Scientist: The target is a DRBM domain-containing protein from Sordariomycetes: MSQQWQSKLQNACQKMQMPPPKFHVVSDRRGGRTAWSCRVEVNGQLIDARFWFDGKNLENAKEDAAEVALNHIISTTSPSSASSRHSIW

The starting nanobody, numbered sequentially like the target, is: EVQLVESGGGLVKPGGSLRLSCAASGFTFSSYLMAWFRQAPGKEREFVSAISWSGSTYYADSVKGRFTISRDNAKNSLYLQMNSLRAEDTAVYYCARGQNRGYIDDEDDYKYWGQGTLVTVSS

Co-folded model of the target and the binder:
């Protein structure tokens, strides 16, 4: 299984001298079945994944959260002279 | 009006391959999560695979390593390459348009569907 987005996020945090990202797996029940998603903590901000998955696909939840978080970091630290800041989705 | 039209279904022997296509129209294809579901006789419709607008792919456990989802945004088309087919893959396969958040494997989170294409895997 690929951890492409998780690796990219970790590298981005390291390059920006931020603490490593911390993943928080979350669960929810829908129609009697359990679904899983993930929130990732990046430099004190909690960023939610977009999608919920069944438990056999939990790694997808972490990858989804990492993709959203990386895009957030890129958009808030873009070289288009935006100052460094924390943003909430 | 949103239209999704599947094609490429047919009869194939176990171990064989098929490629399904879904032609999309009536919306900005490149902006949406797209998915494949399937329904075997007497069973509920089940999630097979999805691909996001950014190209991230998701698979049900039963098809990982055998099926490959892809999209061609220039052709407004969604594809499912099915390899190493098994009898239990026999089903009507449906193309569906997803949302930007939600339960990726829950058919209730998909509003627009194609008519389906039949895949039969038999010796």
């Amino acid at each position: 299984m690929s951890q492409q987005w998780q690796s990219k996020l970790q590298n981005a945090c390291q390059k920006m001298q931020m603490p490593p990202p911390k993943f928080h797996v979350v669960s929810d029940r829908r129609g009697g079945r359990t679904a899983w998603s993930c929130r990732v903590e990046v430099n004190g901000q909690l960023i939610d994944a977009r999608f919920w998955f069944d438990g056999k696909n939990l790694e997808n939840a972490k990858e989804d959260a990492a993709e959203v978080a990386l895009n957030h970091i890129i958009s808030t630290t873009s070289p288009s002279s935006a100052s460094s800041r924390h943003s909430i989705w | 009006e949103v239209q999704l039209v599947e094609s490429g279904g047919g009869l194939v022997k176990p171990g064989g391959s098929l490629r399904l296509s879904c032609a999309a129209s009536g919306f900005t294809f490149s902006s949406y999560l797209m998915a494949w579901f399937r329904q075997a006789p007497g069973k509920e419709r089940e999630f097979v695979s999805a691909i996001s607008w950014s190209g991230s792919t998701y698979y049900a456990d039963s098809v990982k390593g055998r099926f490959t989802i892809s999209r061609d945004n220039a052709k407004n088309s969604l594809y499912l390459q099915m390899n190493s087919l098994r009898a239990e893959d026999t089903a009507v396969y449906y193309c569906a348009r997803g949302q930007n958040r939600g339960y990726i494997d829950d058919e209730d989170d998909y509003k627009y569907w194609g008519q389906g294409t039949l895949v039969t895997v038999s010796s």

Colleague: All structures and changes in binding described here are predictions, not measurements.

Scientist: What does D105E do? Binder D105, in CDR3, forms a salt bridge with target R33 but sits near the like charge of target D54.

Colleague: It ranks about the same, so the starting design remains the current lead. E105 rests against target D54, still near its charge, and hydrogen-bonds to target N57. The R33 bridge and binder K64's bond to N57 disappear, so gains and losses may cancel.

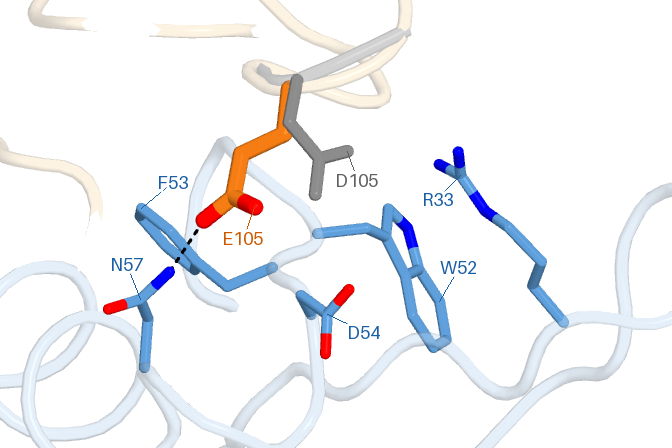
D105E is shown with target R33, D54 and N57, with the old side chain gray, the new one orange and the target blue. Throughout, dashed lines are the polar contacts of just the one model drawn; only those that persist from model to model count as bonds in the text.

Scientist: And N100L? This CDR3 asparagine only grazes target R50 and F51.

Colleague: The calculation disfavors it. The variant has no reliable pose, and the asparagine's faint contacts do not explain why.

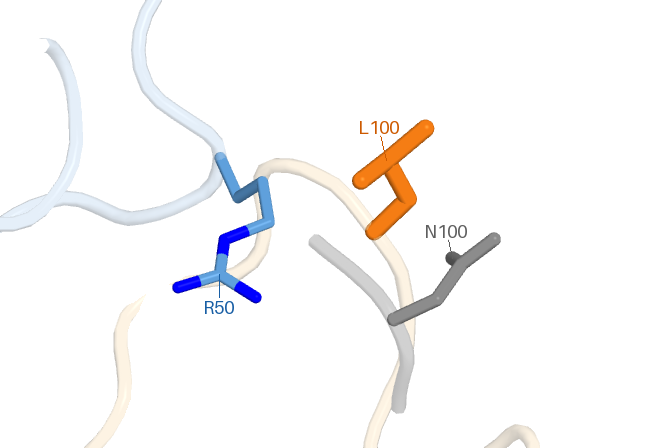
N100L is shown with target R50.

Scientist: What about W53E+E107I+D109E? Binder W53, in CDR2, lies against target R50 and F51. In CDR3, E107 has no stable contact and D109 pairs with target R30.

Colleague: This ranks better and becomes the current lead. Neither E53 nor I107 holds a steady contact, while E109 keeps the salt bridge. Binder S52 and Y58 now touch target F51, and binder S54 hydrogen-bonds to target R50. Removing the bulky tryptophan may let CDR2 settle closer, though no replacement can be credited alone.

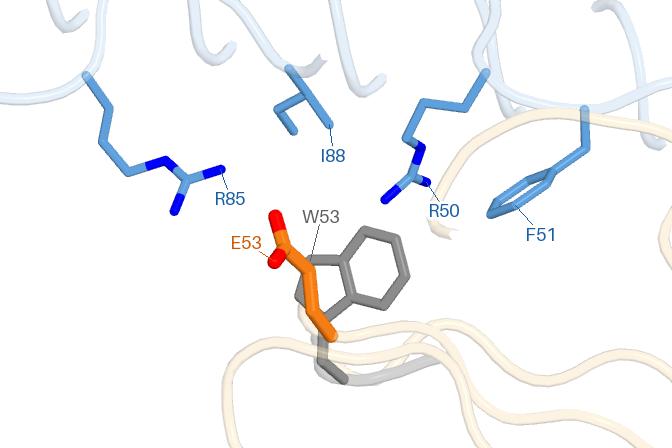
W53E is shown with target R50 and F51.

Scientist: How does S56K+R101E+G102F fare? In CDR2, S56 hydrogen-bonds to target E67. In CDR3, R101 bonds to the backbone of target A49 and leans on R50, while G102 makes backbone-to-backbone hydrogen bonds with target R50 and W52.

Colleague: Predicted affinity is far lower, and no dependable pose emerges. Reversing a charge and adding bulk where the backbones meet could each disturb the fit, as could lengthening the serine.

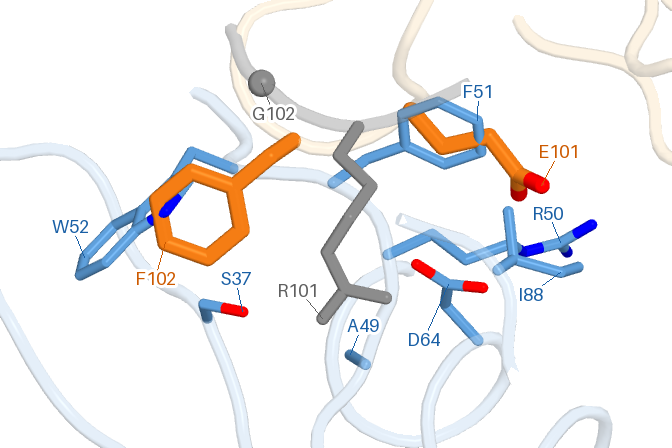
G102F and R101E are laid onto the earlier design's pose, with target A49, R50, F51 and W52.

Scientist: And Y58F+N100T+R101Q? CDR2's Y58 packs against target F51, F53 and N60. Binder N100 is peripheral, while R101 engages target A49 and R50.

Colleague: It ranks far worse and cannot be placed with confidence. Phenylalanine keeps the ring, so the missing hydroxyl or the CDR3 replacements may be responsible, but their effects are inseparable here.

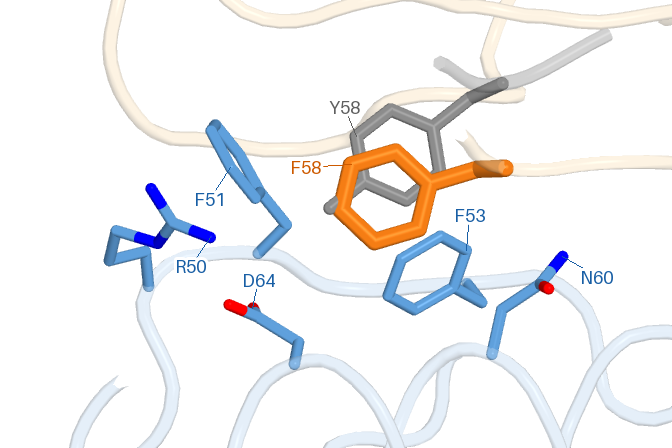
Y58F is shown with target F51, F53 and N60.

Scientist: What about N100I alone, replacing the asparagine that brushes target R50 and F51?

Colleague: That ranks lower than the current lead. Isoleucine makes the same faint contacts, but binder Y58 loses target F51 and binder K64 loses its bond to target N57. This suggests an indirect effect on how the nanobody sits.

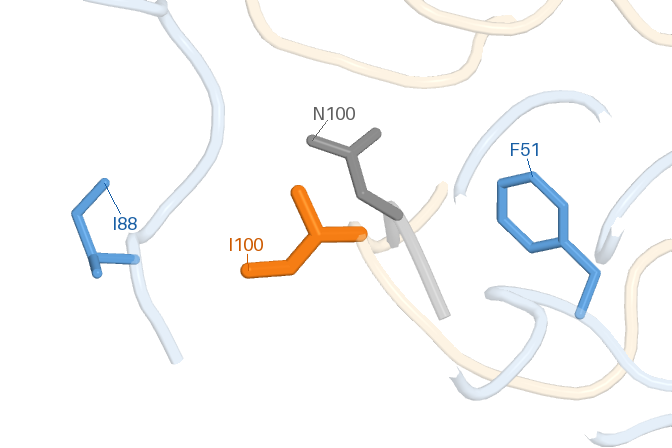
N100I is shown with target F51 and I88.

Scientist: Consider L33V+Y58A+E109Q. CDR1's L33 touches target F51, binder Y58 covers target F51, F53 and N60, and binder E109 bridges to target R30.

Colleague: The calculation strongly disfavors it and gives no trustworthy pose. Two side chains shrink around the target's phenylalanines and a charge is neutralized, so lost packing and lost attraction may both contribute.

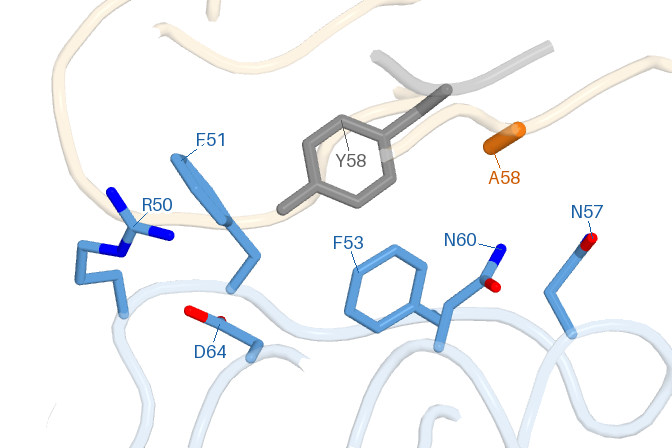
Y58A is shown with target F51, F53 and N60.

Scientist: What happens with Q99Y+R101D+Y103K, all in CDR3? Q99 skims target F51, and R101 contacts target A49 and R50. Y103 hydrogen-bonds to target D28 and lies against target R30, A35 and W52.

Colleague: It ranks far lower, with the pose uncertain. Lysine would trade an aromatic surface for a positive charge near target R30, and aspartate lacks arginine's reach. Either could hurt, though neither is isolated.

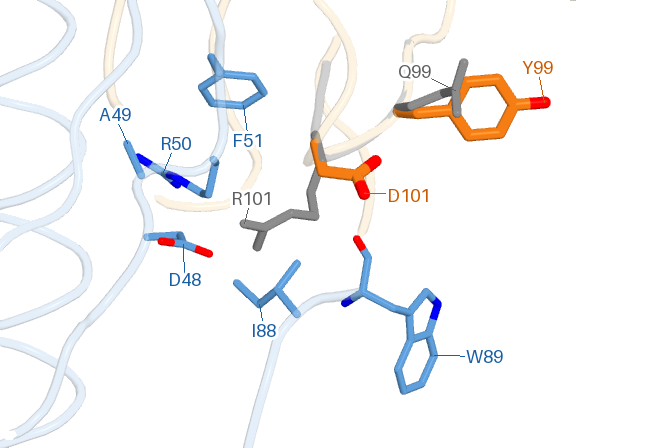
R101D and Q99Y are laid onto the earlier design's pose, with target D48, A49, R50 and F51.

Scientist: And N100D+I104L+D106S? Binder N100 hardly reaches the target. Binder I104 packs against target F51 and F53 and pairs backbones with W52, while binder D106 rests on target R30 and forms a salt bridge with it.

Colleague: Predicted affinity is much lower, and the binder has no convincing placement. Leucine's different branching might fit the phenylalanines poorly, and serine cannot keep a salt bridge, but the aspartate may also contribute.

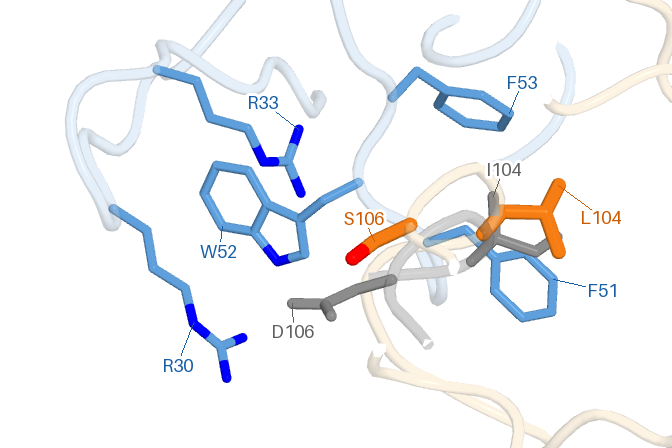
I104L and D106S are shown with target R30, R33, F51 and F53.

Scientist: What does Q99K do, given that the glutamine only skims target F51?

Colleague: The ranking is essentially unchanged, and the current lead stays. Lysine touches F51 just as lightly, so the added charge probably has little to act on.

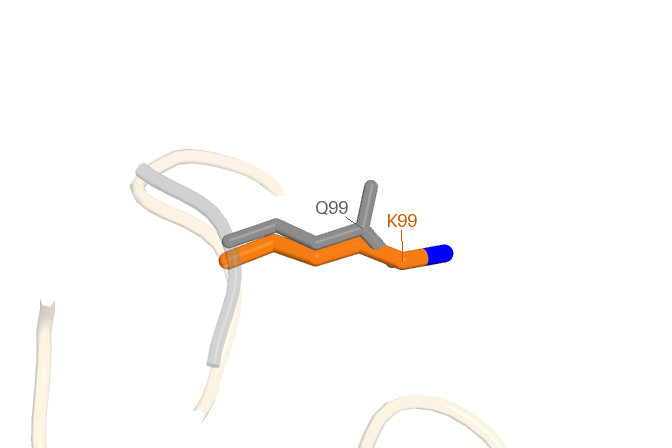
Q99K is shown with no target residue close enough to draw.

Scientist: And N100V, at the asparagine bordering target R50 and F51?

Colleague: It ranks worse. Valine scarcely touches either residue, and binder Y58 loses target F51, as with isoleucine. Leucine, isoleucine and valine are each disfavored here, perhaps through an effect on loop shape.

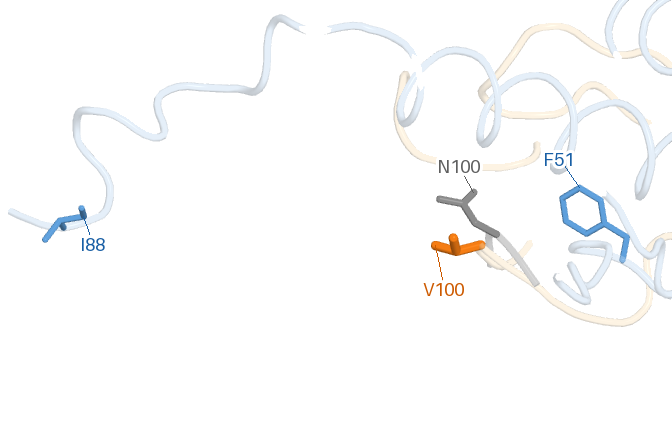
N100V is shown with target F51 and I88.

Scientist: How about S31D+S52L+N100P? CDR1's S31 has no lasting contact, CDR2's S52 sits against target F51, and binder N100 grazes target R50 and F51.

Colleague: This is heavily disfavored by the calculation, with no reliable pose. Leucine may crowd F51 where serine fits, but the variant cannot separate that from the other replacements.

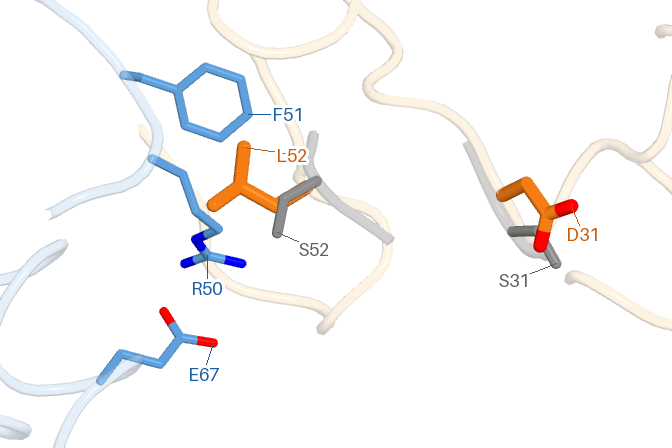
S52L and S31D are shown with target R50, F51 and E67.

Scientist: What about M34T? That CDR1 methionine makes no stable target contact.

Colleague: It ranks higher and becomes the current lead. Threonine makes no stable contact either, and target R30 loses its packing with binder D106 and its salt bridge with binder E109. The contacts do not explain the gain. This position usually faces a nanobody's core, so altered loop support is one possibility.

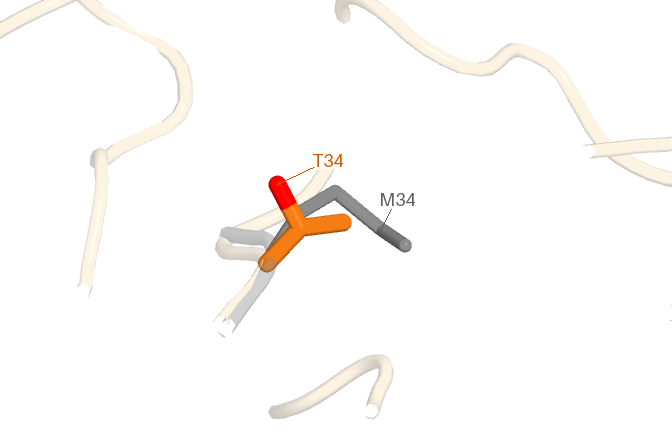
M34T is shown with no target residue close enough to draw.

Scientist: And N100P+G102P+D105E? Binder N100 brushes target R50 and F51, G102 pairs backbones with target R50 and W52, and D105 bridges to target R33 near target D54.

Colleague: The calculation favors it, and all three replacements join the current lead. P100 has no steady contact. P102 packs against target F51 and keeps the W52 backbone bond, but loses the one to R50, consistent with proline lacking an amide hydrogen. E105 gives up R33, lies against target F53 and D54 despite the like charge, and hydrogen-bonds to the D54 backbone and target N57.

Binder Y103 shifts its hydrogen bond from target D28 to D54 and adds packing with target F53 and D54. In the framework, D61 stops packing against target K56, and K64 loses target N57. The prolines may stiffen CDR3 in a shape that suits this surface, though individual shares are unclear.

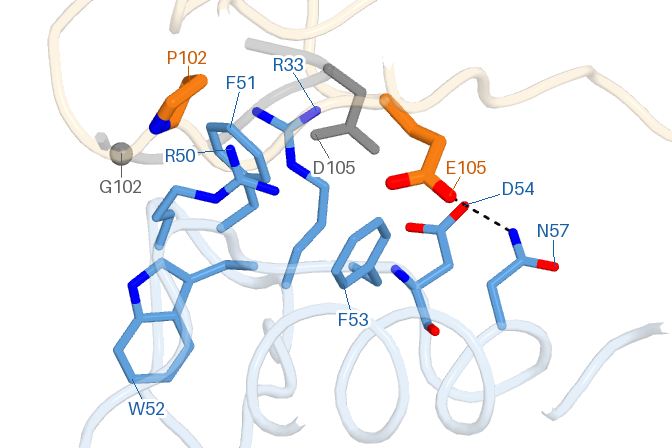
D105E and G102P are shown with target F51, W52, F53, D54 and N57.

Scientist: What does P102G do alone? The proline touches target F51 and shares a backbone bond with W52.

Colleague: Predicted affinity is far lower. Glycine bonds to the backbones of both target R50 and W52, but the F51 packing goes, as does a salt bridge from binder D61 to target K56. This isolates proline's value in the current lead: its compact ring and rigidity likely outweigh the recovered hydrogen bond.

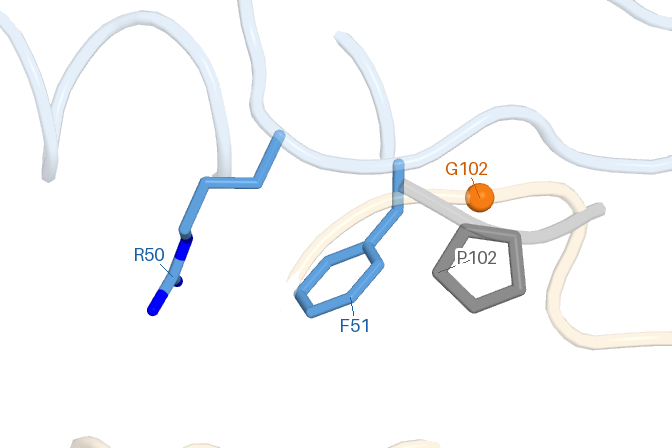
P102G is shown with target R50 and F51.

Scientist: And S52T+P102G+D106S? Binder S52 and P102 both touch target F51, P102 also bonds to target W52, and binder D106 now pairs with target R33.

Colleague: It ranks far worse. Binder T52 still touches F51 and G102 keeps the W52 bond, but S106 only brushes R33 and binder Y58 loses F51. Removing the proline could account for the drop by itself, so the other replacements cannot be judged.

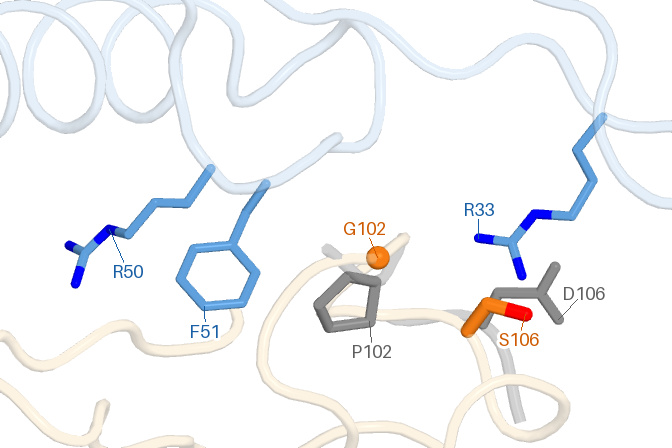
P102G and D106S are shown with target R33, R50 and F51.

Scientist: Which design ranks highest overall?

Colleague: The one carrying M34T+W53E+N100P+G102P+D105E+E107I+D109E. It ranks far better than the start and has a confidently predicted interface: EVQLVESGGGLVKPGGSLRLSCAASGFTFSSYLTAWFRQAPGKEREFVSAISESGSTYYADSVKGRFTISRDNAKNSLYLQMNSLRAEDTAVYYCARGQPRPYIEDIDEYKYWGQGTLVTVSS

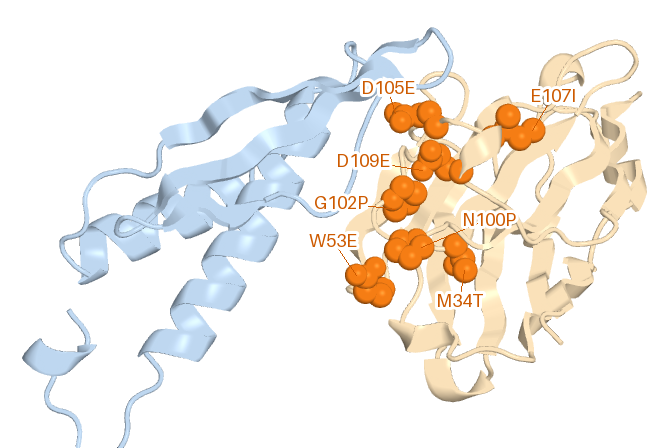
The final complex shows the target in pale blue and the binder in pale orange, with side chains that differ from the start as orange spheres.

Scientist: What does this target want from a binder?

Colleague: The predictions favor close cover of the target's aromatic stretch, F51, W52 and F53. In CDR3, that means proline at 102, the best-supported choice, followed by aromatic Y103 and hydrophobic I104, with backbone hydrogen bonds to target W52. Binder L33, a small S52 and aromatic Y58 complete the packing around F51.

Polar partners surround this patch in the final model. Binder S54 and S56 hydrogen-bond to target E67, R101 to the backbone of target A49, and E105 to target D54 and N57. Acidic binder residues meet the target's basic ones: E53 with R50, D61 with K56, D106 and D108 with R33, and E109 with R30. Away from the contacts, threonine is favored over methionine at binder position 34.

The predictions disfavor returning binder 102 to glycine or placing leucine, isoleucine or valine at 100. They also disfavor the variants that replace binder Y58, R101, Y103 or I104, though that evidence comes only from combined replacements.